User: The target is a bacterial 4Fe-4S ferredoxin-type domain-containing protein, with this sequence: MEKQGLLIDYEFCTGCHSCEVACKQEHEYPAGKWGIKVNEFTQQISEKRMEITYLPFPTDLCNLCHQRTSHGELPACVKHCQAACMTFGNITDLVASMVKKPKMVLFSPK

The starting design is a 69-residue minibinder: GEEEIEEIAEELVEEANEELKESDNYEEAATKVIQKIFEKLDEIEEVSFSIVLHNHPPPPQFYLFLSLQ

This is the structural model for those sequences.
């Protein structure tokens, strides 16, 4: 079976935190524990321009939502992403998509 | 150990960014670099990782983040 991962096109992430909430509800995580966490960083792109970037970042607790994906369902974070910026799939296919866009995260679980 | 895996990751990222800088075909080079990272890291048990590609503004940069638990 080909290895699977999670691809996040963070160019379009709005920082809504829906992925965090969906993951916590699916896995019953308590406050302070995340399977995916939205990070924020600021980048100075020129002397007069600052850009804020939101980056959903899976943690070492993420197992690609095995209880869902083993039954043919999408990971909770993918299903509930309001920007539809997350893709679950084979690493080979995800890499082909990743290299075509400027702001991407590809996550590989344990 | 853990220190050795982190050193491997740092070397992979340095090589990756150098190869992207020298290449005439960005998508082909980036694909090869990512595949190499997976070949090296998939053999290590209990490692999760994220590859970040950030090309805004250019030049493109790869980052690699590991978890060893």
């Amino acid at each position: 079976m080909e290895k699977q991962g999670l691809l996040i096109d963070y160019e379009f992430c709005t920082g809504c935190h829906s992925c965090e909430v969906a993951c916590k509800q699916e896995h019953e995580y308590p406050a302070g524990k995340w399977g995916i966490k939205v990070n924020e960083f600021t980048q100075q792109i020129s002397e007069k321009r600052m850009e804020i970037t939101y980056l959903p970042f899976p943690t070492d607790l993420c197992n690609l939502c095995h209880q869902r994906t083993s039954h043919g369902e999408l990971p909770a974070c993918v299903k509930h992403c309001q920007a539809a910026c997350m893709t679950f799939g084979n690493i080979t296919d995800l890499v082909a998509s990743m290299v075509k866009k400027p702001k991407m995260v590809l996550f590989s679980p344990k | 150990g853990e220190e050795e895996i982190e050193e491997i990751a740092e070397e992979l990222v340095e090589e990756a960014n150098e190869e992207l800088k020298e290449s005439d075909n960005y998508e082909e080079a980036a694909t090869k670099v990512i595949q190499k990272i997976f070949e090296k890291l998939d053999e290590i048990e209990e490692v999760s990782f994220s590859i970040v590609l950030h090309n805004h503004p250019p030049p493109p940069q790869f980052y690699l983040f590991l978890s060893l638990q």

Where do they meet?

Model: The binder's first strand pairs with the target strand running from Lys103 to Ser108. Its second helix rests against target Ile91, Val95, Met98 and Val99, and its second strand reaches target Phe57 and Asp60. All structures here are computed, and every effect on binding is a judgment from a model's assessment of the interface, not a measurement.

User: The starting design is our first template. What do Glu27Leu and Leu53Phe do?

Model: The pair is predicted to be very harmful and is dropped. In the template, binder Glu27 touches target Val99, while Leu53 lies against Met98 and hydrogen-bonds through its backbone to Met104 and Tyr10. The variant has no reliable pose. A ring may crowd the strand pairing, but either substitution could be responsible.

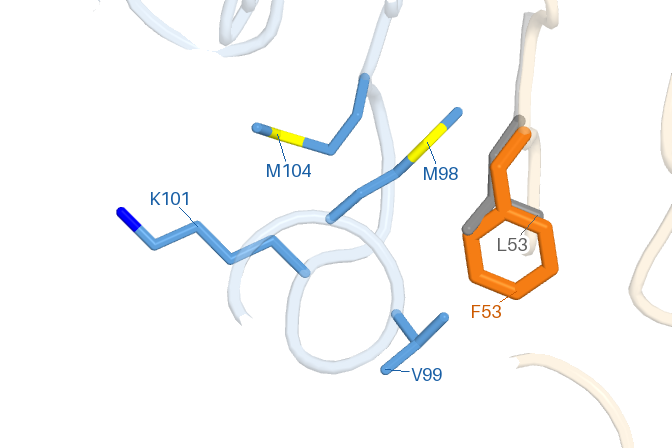
Leu53Phe near target Met98, Val99, Lys101 and Met104, with the old side chain gray, the new one orange and target residues blue. Throughout, dashed lines are the polar contacts of just the one model drawn; the text goes by what most predictions agree on, which may be fewer bonds.

User: What about Phe65Tyr?

Model: It is predicted to be harmless, with no gain, so the template stays. Either ring, on the binder's second strand, meets target Phe57, and the hydroxyl finds no partner. Binder Leu53 loses its hydrogen bond to target Tyr10 at no apparent cost.

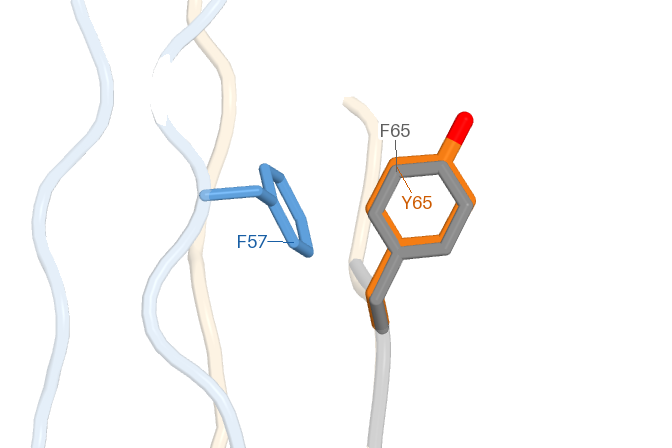
Phe65Tyr beside target Phe57.

User: And Glu27Met with Leu53Glu?

Model: Predicted affinity decreases sharply, and neither is kept. No dependable pose emerges. Glutamate would put a charge where binder Leu53 meets the nonpolar target Met98, a plausible penalty, though the change facing target Val99 may also contribute.

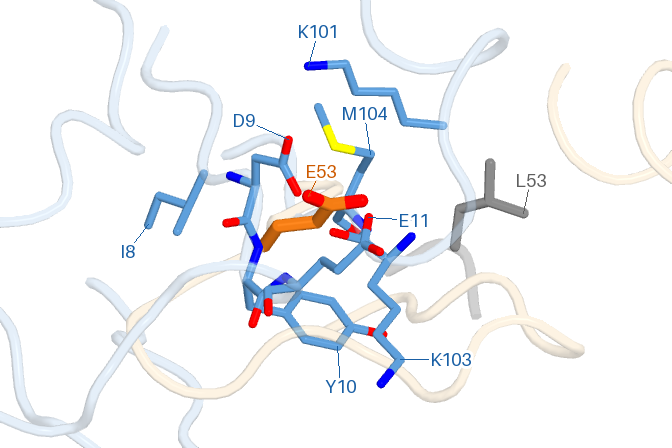
Leu53Glu laid onto the template's pose, near target Tyr10, Lys103 and Met104.

User: How do Ser50Phe and His56Tyr fare?

Model: They underperform badly in silico and are discarded. Binder Ser50 touches only target Phe57, whereas phenylalanine also reaches Pro58, Val105 and Phe107. In the loop after that strand, Tyr56 leaves target Lys103 for Gln43. More contact evidently need not mean a better fit, and the two effects cannot be separated.

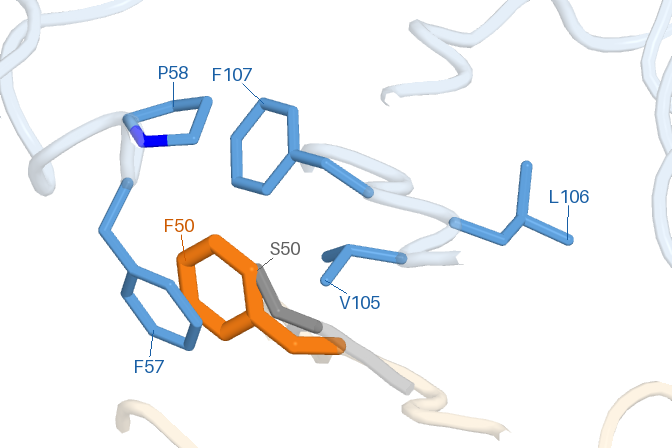
Ser50Phe among target Phe57, Pro58, Val105 and Phe107.

User: What happens with Asn55Phe?

Model: This variant is expected to be a much weaker binder, so Asn55 stays. That binder loop residue rests on target Pro102 and shares a backbone hydrogen bond with it. With phenylalanine, the binder cannot be placed with confidence. Asparagine accommodates turn geometries that a bulky aromatic may resist.

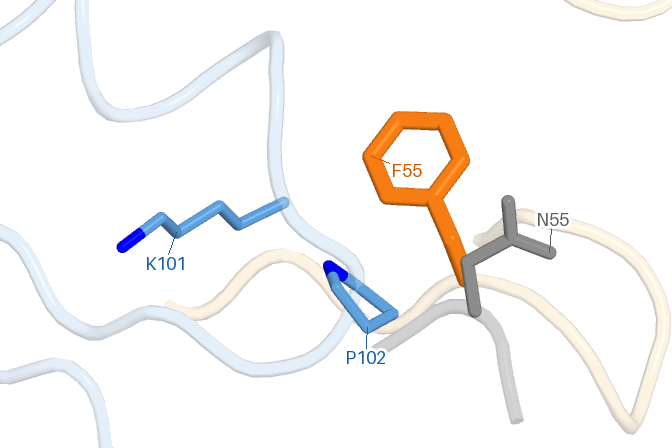
Asn55Phe laid onto the template's pose, beside target Lys101 and Pro102.

User: What about Ser50Ile with Ser67Tyr?

Model: Predicted affinity increases, and this design becomes the template. Binder Ile50, a branched residue well suited to strands, extends from target Phe57 to Pro58 and Phe107. On the second strand, Tyr67 gives up serine's hydrogen bond to target Asp60, forms one to the Pro58 backbone, and lies across Pro58, Thr59, Asp60 and Phe107. Together they seem to cover a patch the serines left open, though neither can take the credit alone.

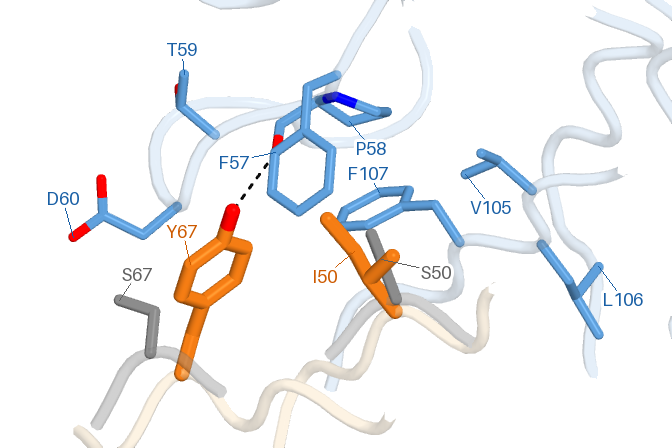
Ser50Ile and Ser67Tyr against target Phe57, Pro58, Thr59, Asp60 and Phe107.

User: What does His56Asn do on that template?

Model: It is predicted to be harmful and is not carried forward. Binder His56 here rests on target Lys103 and hydrogen-bonds to target Glu51 and, through a backbone atom, Gln43. Asparagine loses those bonds and only grazes Pro102 and Lys103, suggesting that polarity is insufficient without histidine's reach and shape.

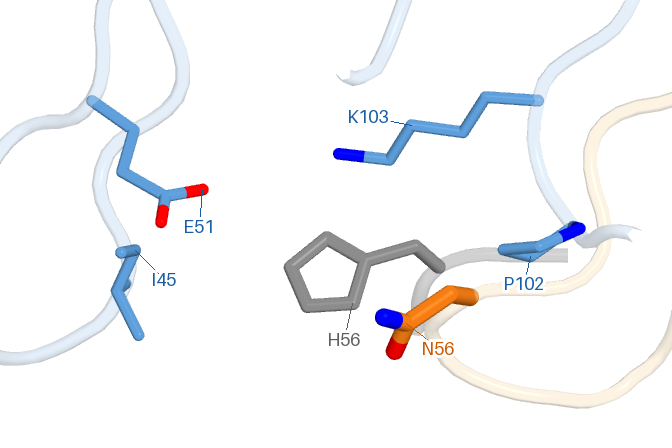
His56Asn near target Ile45, Glu51, Pro102 and Lys103.

User: And Glu27Lys with Thr31Val?

Model: The pair underperforms in silico, leaving the template unchanged. On the binder's second helix, Val31 meets target Val99 more closely than threonine does, but Lys27 largely loses glutamate's contact with Val99 and Lys100. Repulsion between the lysines is a possible cause, although this round does not isolate it.

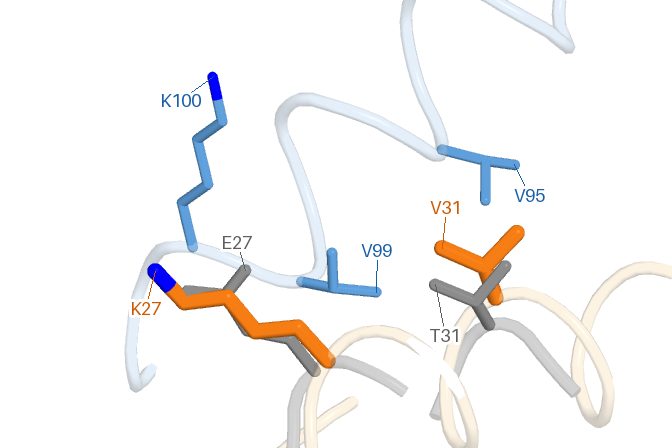
Glu27Lys and Thr31Val facing target Val95, Val99 and Lys100.

User: How about Ala30Met and Ile34Phe?

Model: A weaker binder is expected, so both are set aside. Binder Met30 touches target Val99 just as alanine does, and Phe34 spreads from Val95 to Met98 and Val99. Meanwhile, binder Glu27 loses contact with target Val99 and Lys100. The combined bulk may push the helices apart at that end.

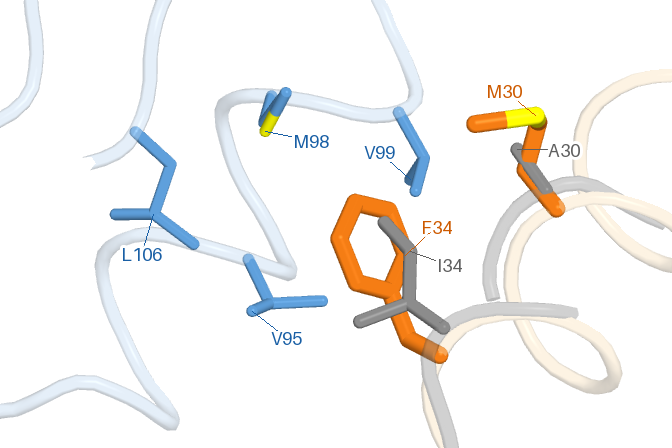
Ile34Phe and Ala30Met against target Val95, Met98, Val99 and Leu106.

User: What comes of Ile51Val with Tyr67Ala?

Model: Predicted affinity decreases steeply, and the template stands. Binder Val51 keeps isoleucine's contact with target Met98 and its backbone bond to Leu106. Ala67 still touches target Thr59 and Phe107 and gains a backbone bond to Asp60, but loses Pro58 entirely. That points toward the missing ring, though shortening residue 51 could matter too.

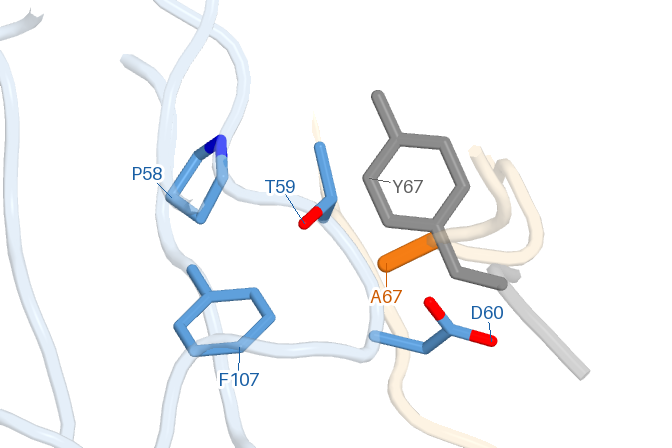
Tyr67Ala near target Pro58, Thr59, Asp60 and Phe107, with the old binder laid onto the new pose.

User: And Glu46Asp?

Model: Predicted affinity is essentially unchanged, so Glu46 remains. Both acids touch target Lys110 from a binder loop, and aspartate adds a salt bridge. Such a bridge may be worth little at the interface's edge, where water competes for the charges.

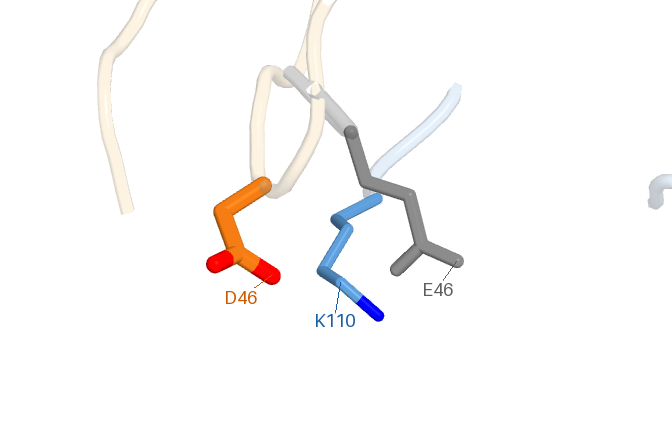
Glu46Asp beside target Lys110.

User: What does Ile51Gln do?

Model: It is predicted to be severely harmful and is dropped. Binder Ile51 sits mid-strand, bonded through its backbone to target Leu106, with its side chain against Met98. Glutamine yields no trustworthy pose, probably because a polar amide is poorly satisfied in these nonpolar surroundings.

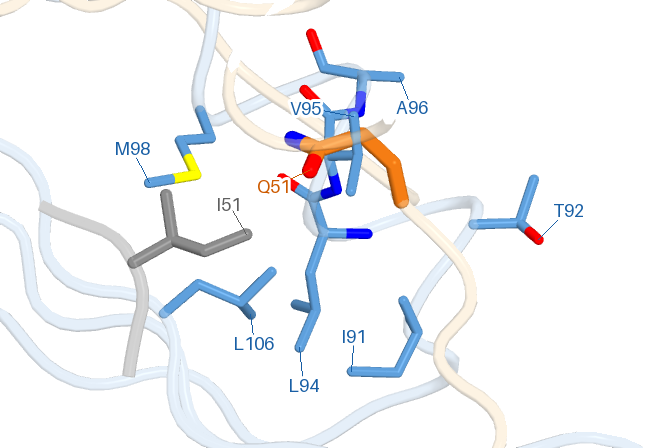
Ile51Gln laid onto the template's pose, near target Ile91, Val95, Met98 and Leu106.

User: How does Asn55Phe fare on the current template?

Model: It underperforms in silico and is again left out. This time the pose holds, and Phe55 keeps both the contact and the backbone bond with target Pro102. Binder His56, however, loses its hydrogen bond to target Glu51, so the ring may disturb the loop around it.

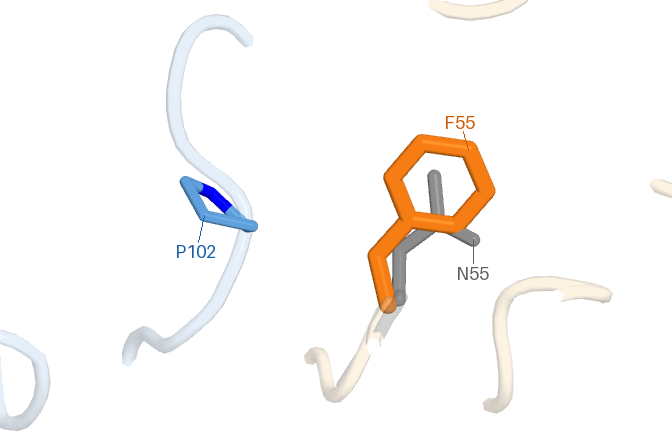
Asn55Phe beside target Pro102.

User: What about Phe49Tyr?

Model: The result is expected to be a weaker binder, so Phe49 stays. Tyrosine preserves the strand's backbone bond and contact with target Ser108 but loses Leu106, and binder Ser48 loses its hydrogen bond to the target Lys110 backbone. The hydroxyl may shift the ring out of a nonpolar spot.

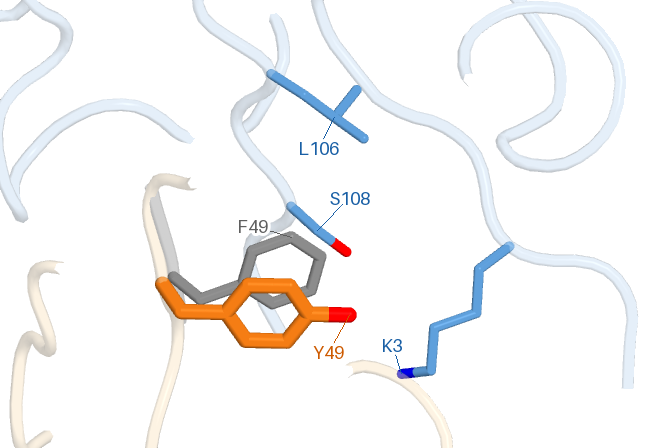
Phe49Tyr near target Lys3, Leu106 and Ser108.

User: And Phe38Leu?

Model: It performs about level with the template in silico and is not adopted. On the binder's second helix, leucine keeps the contact with target Ile91 and gives up Val95. An aromatic ring appears unnecessary here.

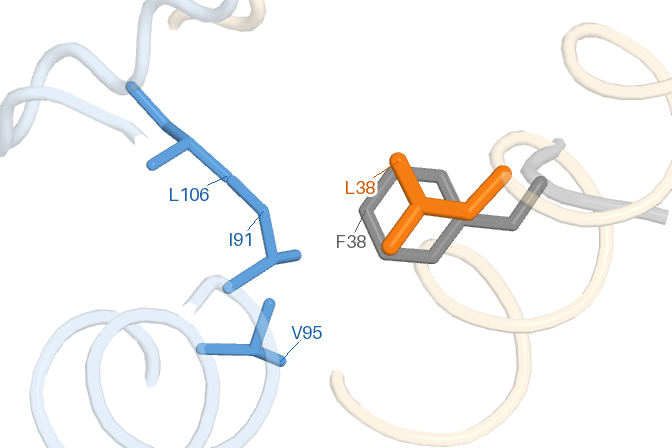
Phe38Leu near target Ile91, Val95 and Leu106.

User: What do Thr31Ala and His56Phe do?

Model: Predicted affinity decreases, and neither is retained. Binder Thr31 only brushes target Val99, and alanine is similarly distant from Val95 and Val99. Phe56 loses histidine's bonds to target Gln43 and Glu51 and scarcely reaches Pro102 or Lys103. The resemblance to His56Asn makes this the likelier cause.

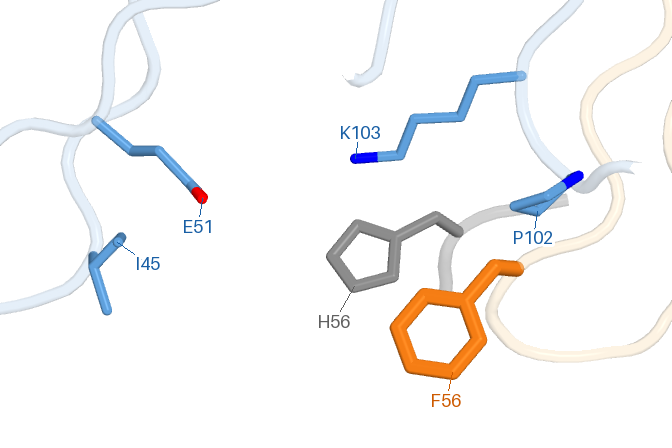
His56Phe near target Ile45, Glu51, Pro102 and Lys103.

User: How about Thr31Met?

Model: It outperforms the template in silico and replaces it. Where threonine hardly reaches target Val99, binder Met31 settles against both Val95 and Val99. Its long, flexible, nonpolar side chain seems to span the gap between the helices, touching Val95 as the shorter residues tried here scarcely do.

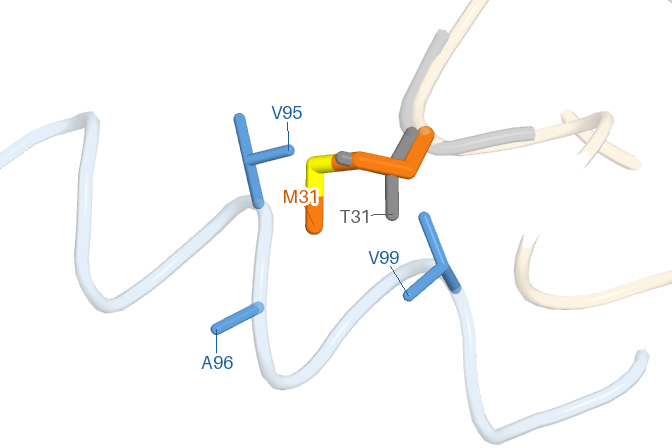
Thr31Met against target Val95, Ala96 and Val99.

User: Which design is best overall?

Model: The one carrying Thr31Met, Ser50Ile and Ser67Tyr. It has a confidently modelled interface and is expected to be a far stronger binder than the start.

Its sequence is: GEEEIEEIAEELVEEANEELKESDNYEEAAMKVIQKIFEKLDEIEEVSFIIVLHNHPPPPQFYLFLYLQ

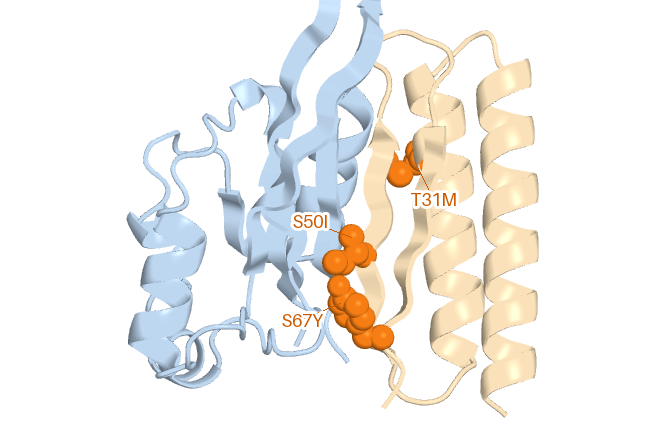
The final complex, with the target pale blue, the binder pale orange and side chains that differ from the start as orange spheres.

User: So what does this target want from a binder?

Model: The predictions favor a strand paired with target Met104, Leu106 and Ser108 through binder Leu53, Ile51 and Phe49, with nonpolar side chains at all three. Avoid glutamine at 51 and tyrosine at 49. Phenylalanine and glutamate at 53 are suspect, though each appears only alongside another substitution.

Around target Phe57, Pro58 and Phe107, they favor binder Ile50 together with Tyr67, whose ring covers surface while its hydroxyl can reach the backbone. In the binder's loop, they favor keeping Asn55 against target Pro102, and His56 for its bonds to target Gln43 and Glu51.

Facing target Val95 and Val99, they favor methionine at binder position 31, while added bulk at 30 and 34 together is disfavored. Glu27 is safest left beside target Lys100. Leucine at 38, aspartate at 46 and tyrosine at 65 are each tolerated, with no predicted benefit.